# Side-chain replacements in a nanobody directed at an XRE family regulator

An aspartate on one helix of the target, hydrogen-bonded to the backbone of a nanobody loop, was the most distinctive feature of the site examined here. The target was an XRE family transcriptional regulator from an unclassified Mesorhizobium, possibly a single domain of it. All structures and binding outcomes below came from computational prediction, and none was measured.

Target sequence: MQSTDIIDTVNAVLRSTRTRQRELAEFCRVTQGHVSKVLSRKVPPSAGLEADLADWLVKADSTATASGSELEEAMSRLRNAPEEHRMHILHILNNLSALV

Starting nanobody: QVQLVETGGGLVQAGGSLRLSCVASGGSSSNIGIGWFRQAPGKERDFVAGILERLGATYYQDSVKGRFTISRDNAKNTVYLQMNSLKPEDTAVYYCKAILRDEFNPDAFYPVWGRGTLVTVSS

Folding the sequences together gives this model.
């Protein structure tokens, strides 16, 4: 079973959100060099840094928007939806478009 | 205003198990994540485990991974921490923490803490 520790999770979320390490370093109030060493496991994070990484993960998750590939995958599923569901899907899409 | 209440703490022998619960009440859907922290006597409050609201990914402090499992029951607005293979060094007050998005400034976030529940692991 693969590791589920916070460092692996931070690295995965940085990649998926295309966030620069500099931005993470600014959030955590540490240097980018220190963040780089922690994320490459050259040094362990302090308790304070782990807490900041945990906070960052929650905020990054809450502000993530659908990526281009996520949107395309969703559209593909909608195009392939069973015919009996298409009126519900259209209704949902119309409600979402009213938010723009 | 969101309130967090932890339950499930107590005294347990080393090697035993406990399940902690954190029930969120009040407030709104502005809660964007809940995690667990702990504070041993004379030490700082340390991260233990978290769960991401949107992705559902779980993540752990290295010393507890493989022994602790965080989970969420959305119907009950409850986050759990299953603690197995407990060791005396796990003795601490356990706190749940929520991060909330400000209703009027969506770029502002603030933490809410529970009052804590004591876990004592005897040798």
């Amino acid at each position: 079973m693969q590791s589920t520790d916070i460092i692996d999770t931070v690295n995965a979320v940085l990649r998926s959100t295309r966030t620069r390490q500099r931005e993470l370093a600014e959030f955590c109030r540490v240097t980018q060099g220190h963040v780089s060493k922690v994320l490459s496991r050259k040094v362990p994070p302090s308790a304070g840094l782990e807490a900041d990484l945990a906070d960052w993960l929650v905020k990054a998750d809450s502000t993530a928007t659908a990526s281009g590939s996520e949107l395309e995958e969703a559209m593909s599923r909608l195009r392939n939806a069973p015919e009996e569901h298409r009126m519900h899907i259209l209704h949902i899409l119309n409600n979402l478009s009213a938010l723009v | 205003q969101v309130q967090l209440v932890e339950t499930g703490g107590g005294l347990v022998q080393a090697g035993g198990s406990l399940r902690l619960s954190c029930v969120a009440s009040g407030g709104s859907s502005s809660n964007i994540g809940i995690g667990w922290f702990r504070q041993a006597p004379g030490k700082e409050r340390d991260f233990v485990a978290g769960i991401l609201e949107r992705l559902g990914a779980t993540y752990y402090q290295d010393s507890v991974k493989g022994r602790f499992t965080i989970s969420r029951d959305n119907a009950k607005n409850t986050v759990y921490l299953q603690m197995n293979s407990l060791k005396p060094e796990d003795t601490a007050v356990y706190y749940c923490k929520a991060i909330l998005r400000d209703e009027f400034n969506p770029d502002a976030f603030y933490p809410v803490w529970g009052r804590g529940t004591l876990v004592t692991v005897s040798s």

Residues are numbered sequentially along each chain, without an antibody numbering scheme. The aspartate, target D61, met the nanobody's CDR2, while CDR3 lay against target D55, V58, K59 and S62. Each design was built on and compared with the best one so far, called the working design.

## L52G/R54P/L55I

In CDR2, L52 rested on target L57, V58 and D61, and the backbones of R54 and L55 bonded to D61. Replacing all three brought a large predicted loss, with no reliable placement of the nanobody. Glycine removes a hydrophobic side chain and proline has no amide hydrogen to donate, so either could have undermined the loop's hold.

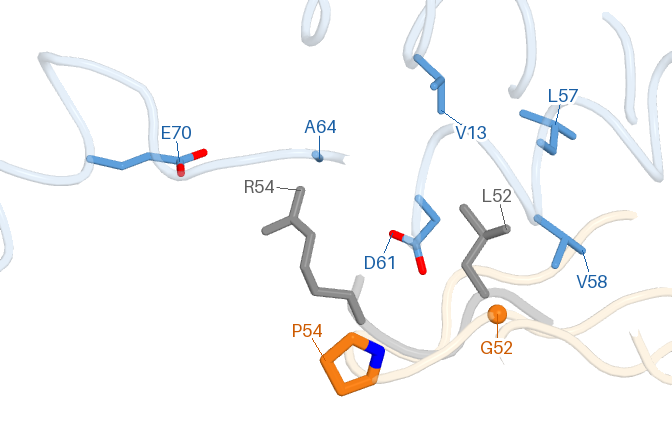
R54P and L52G overlaid on the earlier pose near target L57, V58 and D61, with old side chains gray, new ones orange and target residues blue. In every panel, a dashed line is a polar contact in that particular model; a bond that most other predictions lack is treated as absent in the text.

## L52A/E53D/R101S

L52 was replaced again, along with E53, whose backbone bonded to target D61, and CDR3's R101, which bonded to target S62. The model found this design far less likely to bind and gave no dependable pose. All three side chains became shorter, perhaps leaving too little to reach the helix.

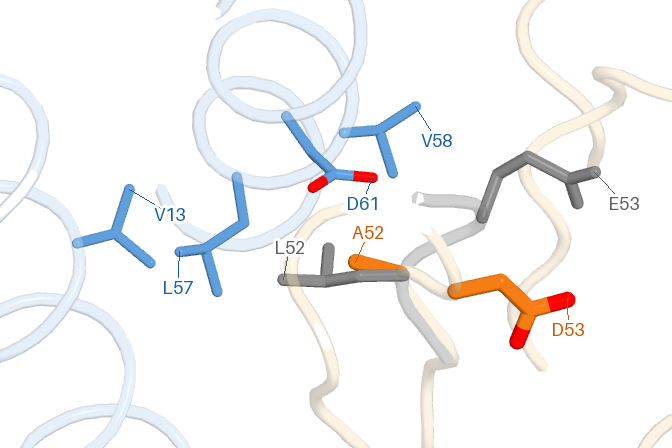
L52A and E53D overlaid on the earlier pose beside target L57, V58 and D61.

## I32T/K97P/R101K

CDR1's I32 lay against target V58 and S62, K97 formed a salt bridge with target D55, and R101 bonded to S62. The replacements were predicted to diminish binding sharply, and no credible complex emerged. Proline cannot pair with an aspartate and may also have distorted the base of CDR3, although its effect was not isolated.

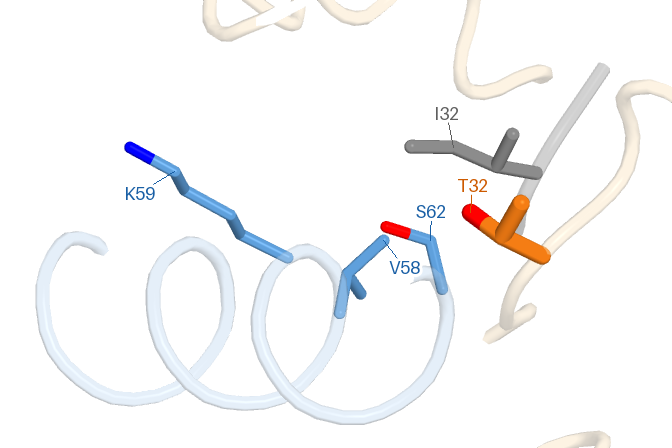
I32T with target V58, K59 and S62.

## Y59F/I99A/R101K

CDR2's Y59 covered target I6, T9 and L57, CDR3's I99 touched target V58, and R101 reached target S62. A large loss was predicted. F59 kept the tyrosine's partners and added target A54, whereas A99 and K101 only grazed the target, which points to the CDR3 replacements as the likelier cause.

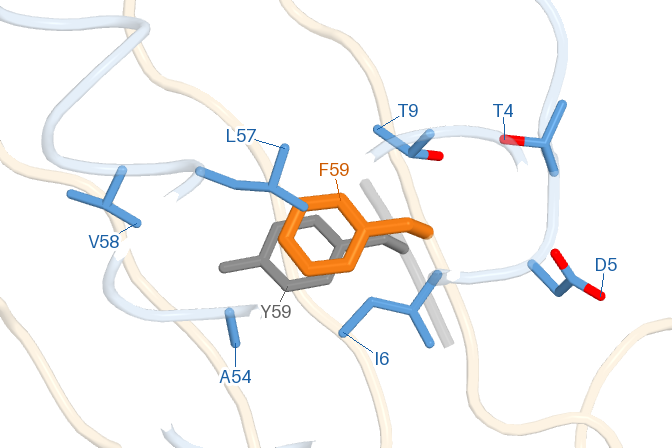
Y59F among target I6, T9, A54 and L57.

## G56R/T58L/I99W

In CDR2, G56 had no lasting contact and T58 only brushed target T4 and T9; I99 sat on target V58. This combination gave a predicted gain and became the working design. R56 and L58 met target M1, and L58 paired backbone to backbone with Q2 and T4 of the target's N-terminal strand. W99 covered target A54 and V58 and hydrogen-bonded to D55. An indole offers both a broad face and a donor, which plausibly suited this mixed surface, but the design could not apportion credit.

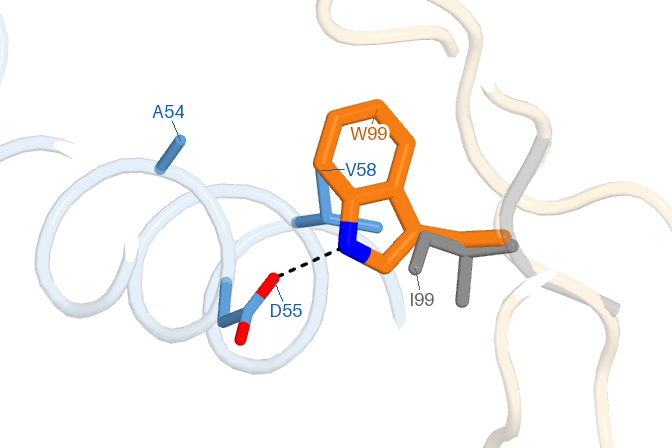
I99W with target A54, D55 and V58.

## R56N

The newly introduced R56 leaned on target M1. Asparagine left predicted binding essentially unchanged, and arginine was retained. N56 made no persistent contact, suggesting that the arginine's contact with the chain end contributed little.

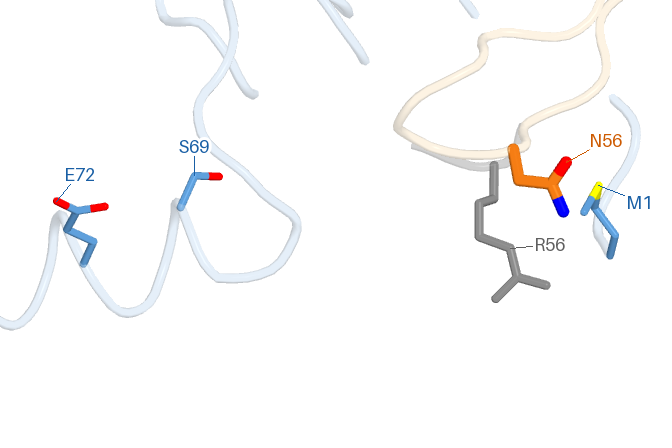
R56N near target M1, S69 and E72.

## G33K/E53N/R56F

CDR1's G33 skimmed target V58, the E53 backbone bonded to target D61, and R56 touched target M1. By the model, the resulting design was less likely to bind. K33 reached target D61 and S62, N53 added a bond to D61, and F56 paired with the backbone of target Q2. However, the pose shifted, taking I32 off target V58 and S62 and L52 off target L57. The long lysine may have displaced more useful packing than it supplied.

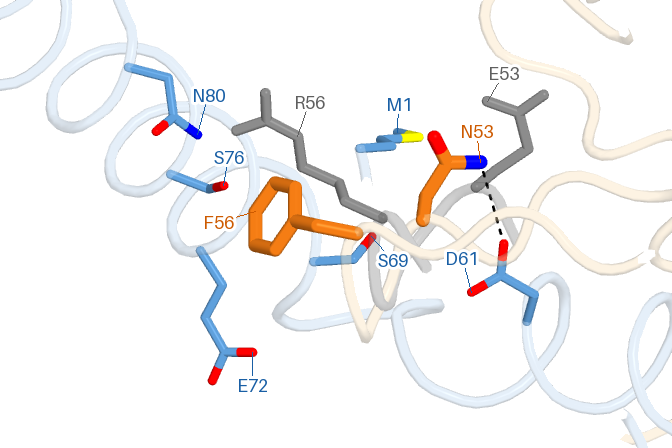
R56F and E53N with target M1, D61 and S69.

## G33L/R56K/Y59W

G33 and R56 were replaced again, now with Y59, which lay across target I6, T9, A54 and L57. The predicted loss was large, and the model settled on no trustworthy pose. Added bulk at nanobody position 33 or 59 may have crowded the interface.

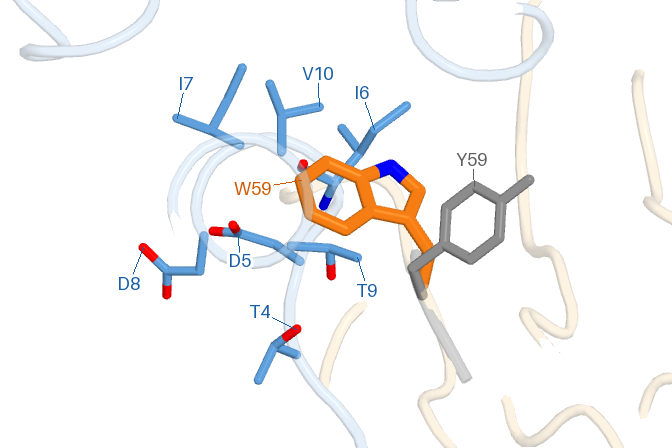
Y59W overlaid on the earlier pose near target T4, I6 and T9.

## L58A

L58 touched target M1 and paired with the backbone of target Q2 and T4. Predicted binding was about the same with alanine, so leucine stayed. A58 only brushed T4, while Y60 gained contact with target S3 and W99 with target D55. The leucine thus seemed dispensable. Together with R56N, this suggested that W99 had supplied most of the earlier gain.

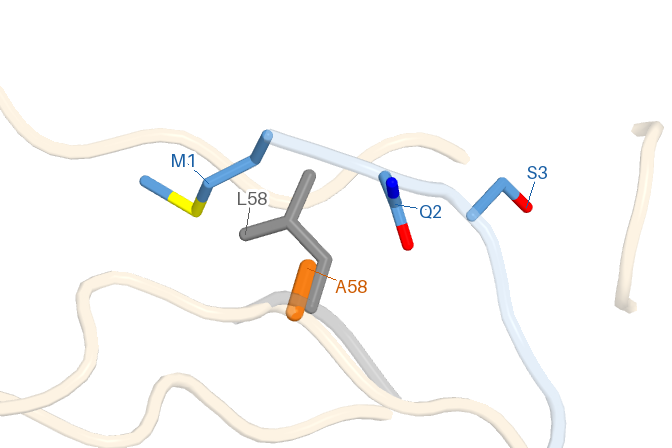
L58A beside target M1, Q2 and S3.

## W99Y

W99 covered target A54 and V58 and bonded to D55. Tyrosine was predicted to boost binding and entered the working design. Y99 kept a bond to D55, lay along target D55, V58 and K59, and bonded through its backbone to target S62. The pose shifted: G33 bonded to target D61 and framework F37 met target A54 and D55, while I32 and L52 left V58. The narrower ring may have seated the nanobody differently while preserving an aromatic face and a donor.

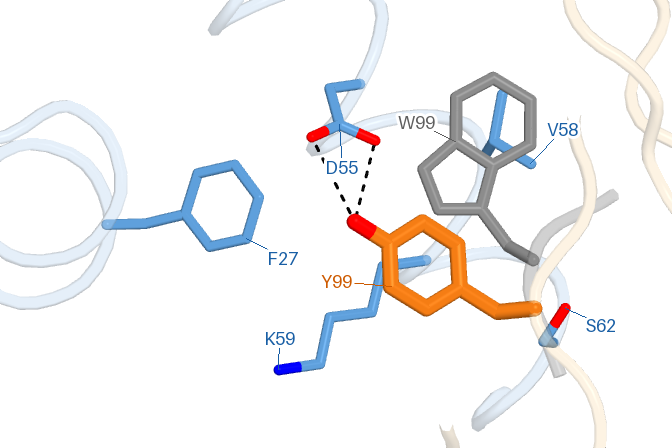
W99Y with target D55, V58, K59 and S62.

## A57I

CDR2's A57 made only glancing contact with target T9. Isoleucine produced a predicted loss. I57 did pack against target T4 and T9, but L55 lost target T17, so the branched side chain may have nudged the loop out of position.

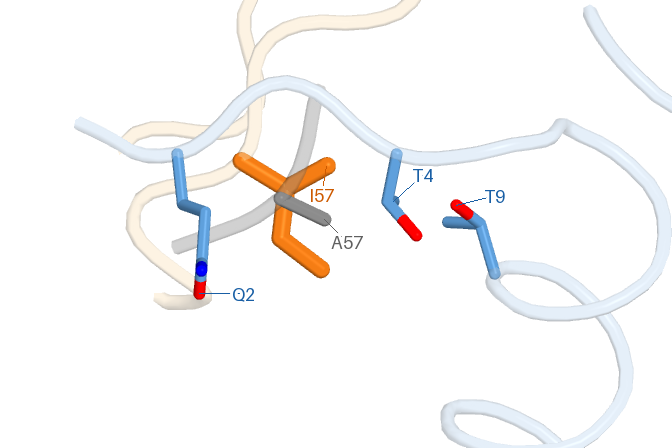
A57I beside target Q2, T4 and T9.

## L52V/L58R/Y99P

L52 rested on target L57 and D61, L58 now only skirted the target's N-terminal strand, and Y99 spanned target D55 to S62. This design was far less likely to bind, according to the model. In a shifted pose, V52 exchanged target L57 for V13, and R58 scarcely met the target. P99 touched target V58 and S62 but not D55. Losing the ring and its donor probably mattered, as may the shortening of L52.

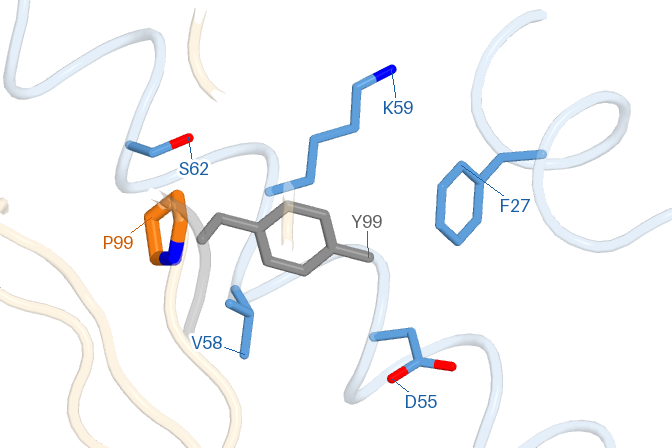
Y99P with target D55, V58, K59 and S62.

## L55I

L55 lay among target V13, T17, A60, D61 and A64, with its backbone bonded to D61. Its isomer was predicted to diminish binding. I55 kept the backbone bond but lost T17 and A64, and Y59 came away from target I6 and T9. With hydrophobicity little changed, the likely cause was shape, since isoleucine branches closer to the backbone.

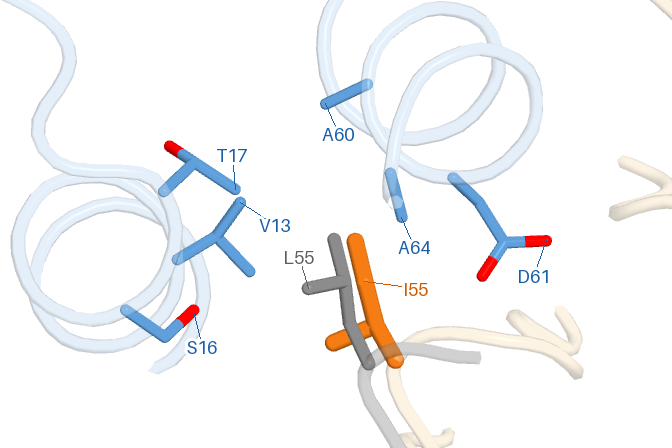
L55I among target V13, T17, A60, D61 and A64.

## R56A/Y99V/F109L

R56 lightly touched target Q2, Y99 bonded to target D55 and S62, and CDR3's F109 sat on target S62 and T63. A large predicted loss followed. A56 made little contact, V99 retained only target V58, and L109 moved to target K59. The altered pose also cost G33 its bond to target D61. Removing two aromatic rings probably left CDR3 covering too little of the helix.

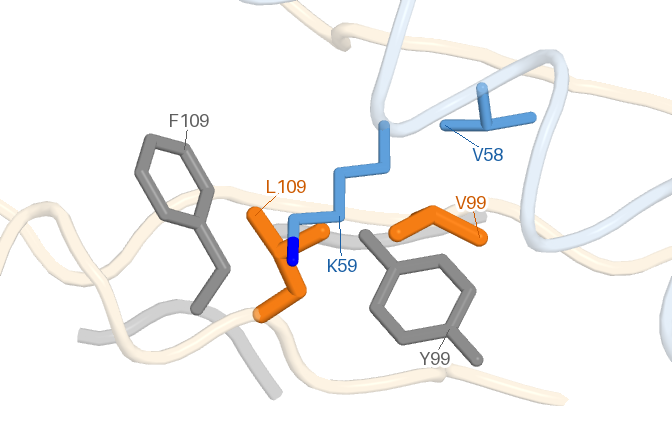
Y99V and F109L with target V58 and K59.

## Y59S/K97M/P106H

Y59 covered target I6, T9, A54 and L57 and bonded to the A54 backbone. K97 paired with target D55, and P106 had no regular partner. The model rated this design much less likely to bind and could not place it with confidence. Serine gave up the ring and methionine the charge, and either could explain the result.

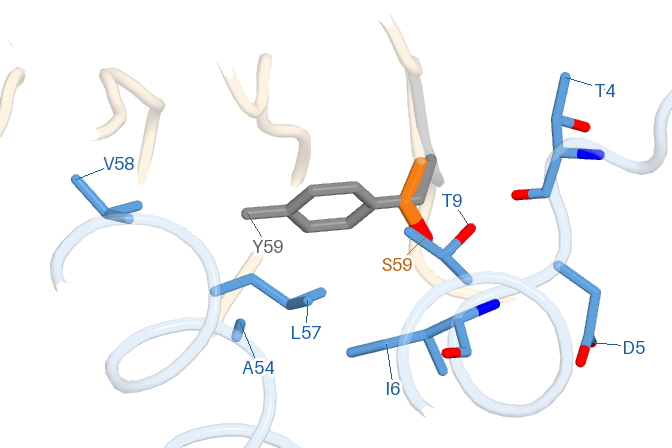
Y59S overlaid on the earlier pose near target I6, T9, A54 and L57.

## L52Y/L58I/Y59H

L52 touched target L57 and D61, L58 skirted the N-terminal strand, and Y59 bridged target I6, T9, A54 and L57. The outcome was a predicted loss. Y52 bonded to the target A54 backbone, and I58 remained peripheral. H59 formed bonds with target T4 and T9 but left A54 and L57, while framework F47 lost target I6. The new polar contacts apparently did not repay the lost hydrophobic packing.

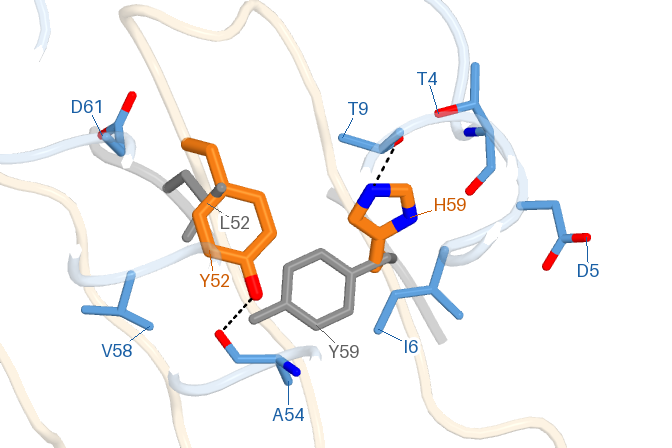
Y59H and L52Y with target T4, I6, T9, A54 and D61.

## G33P/Y59F/Y99W

The G33 backbone bonded to target D61, Y59 covered the patch around target I6 and L57, and Y99 bonded to target D55 and S62. These replacements were predicted to boost binding and were kept. P33 settled on target V58, F59 held the patch without a hydroxyl, and W99 again covered target A54 and V58 while bonding to D55. Framework E44 and Q61 gained contacts with target A47 and E50, respectively.

A compact proline may have fitted where lysine and leucine had not. No replacement was isolated, however, and tyrosine had outperformed tryptophan at position 99 when tested alone.

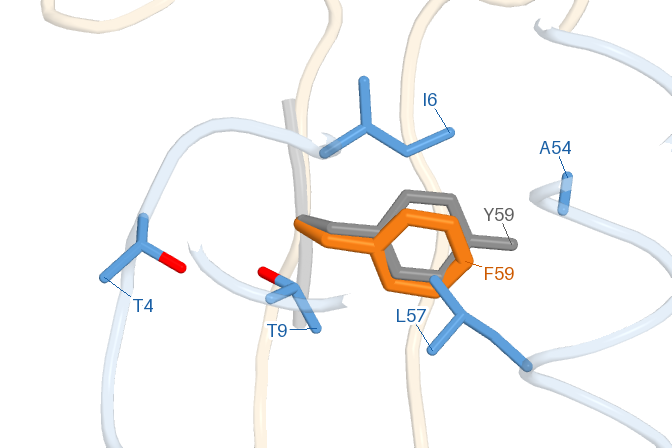
Y59F with target I6, T9, A54 and L57.

## The resulting nanobody

This last design was the best overall. It carried G33P, G56R, T58L, Y59F and I99W, had a confidently modelled interface, and showed a large predicted gain over the start.

Final nanobody: QVQLVETGGGLVQAGGSLRLSCVASGGSSSNIPIGWFRQAPGKERDFVAGILERLRALFYQDSVKGRFTISRDNAKNTVYLQMNSLKPEDTAVYYCKAWLRDEFNPDAFYPVWGRGTLVTVSS

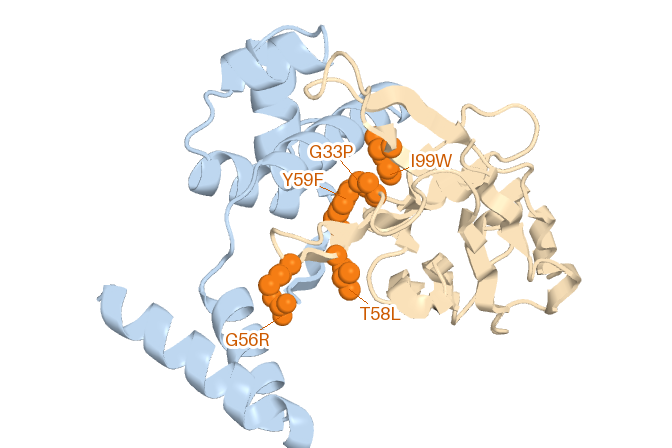
The final complex, with the target pale blue, the nanobody pale orange and side chains that differ from the start as orange spheres.

## What the target favored

The predictions favored an aromatic hydrogen-bond donor, tryptophan or tyrosine, at nanobody position 99, covering target V58 and reaching D55, with K97 supplying the opposite charge. They also favored a CDR2 backbone bonded to target D61, flanked by leucines at 52 and 55. The patch of target I6, T9, A54 and L57 suited phenylalanine or tyrosine at nanobody position 59, next to the backbone pairing of Y60 with the target's N-terminus. Nanobody positions 56 and 58 tolerated smaller side chains.

The clearest things to avoid were isoleucine at nanobody position 55 or 57, each predicted to weaken binding on its own. Evidence from combined replacements also argued against small residues at 99, long ones at 33, proline at 54, serine, histidine or tryptophan at 59, and giving up L52, K97, R101 or F109.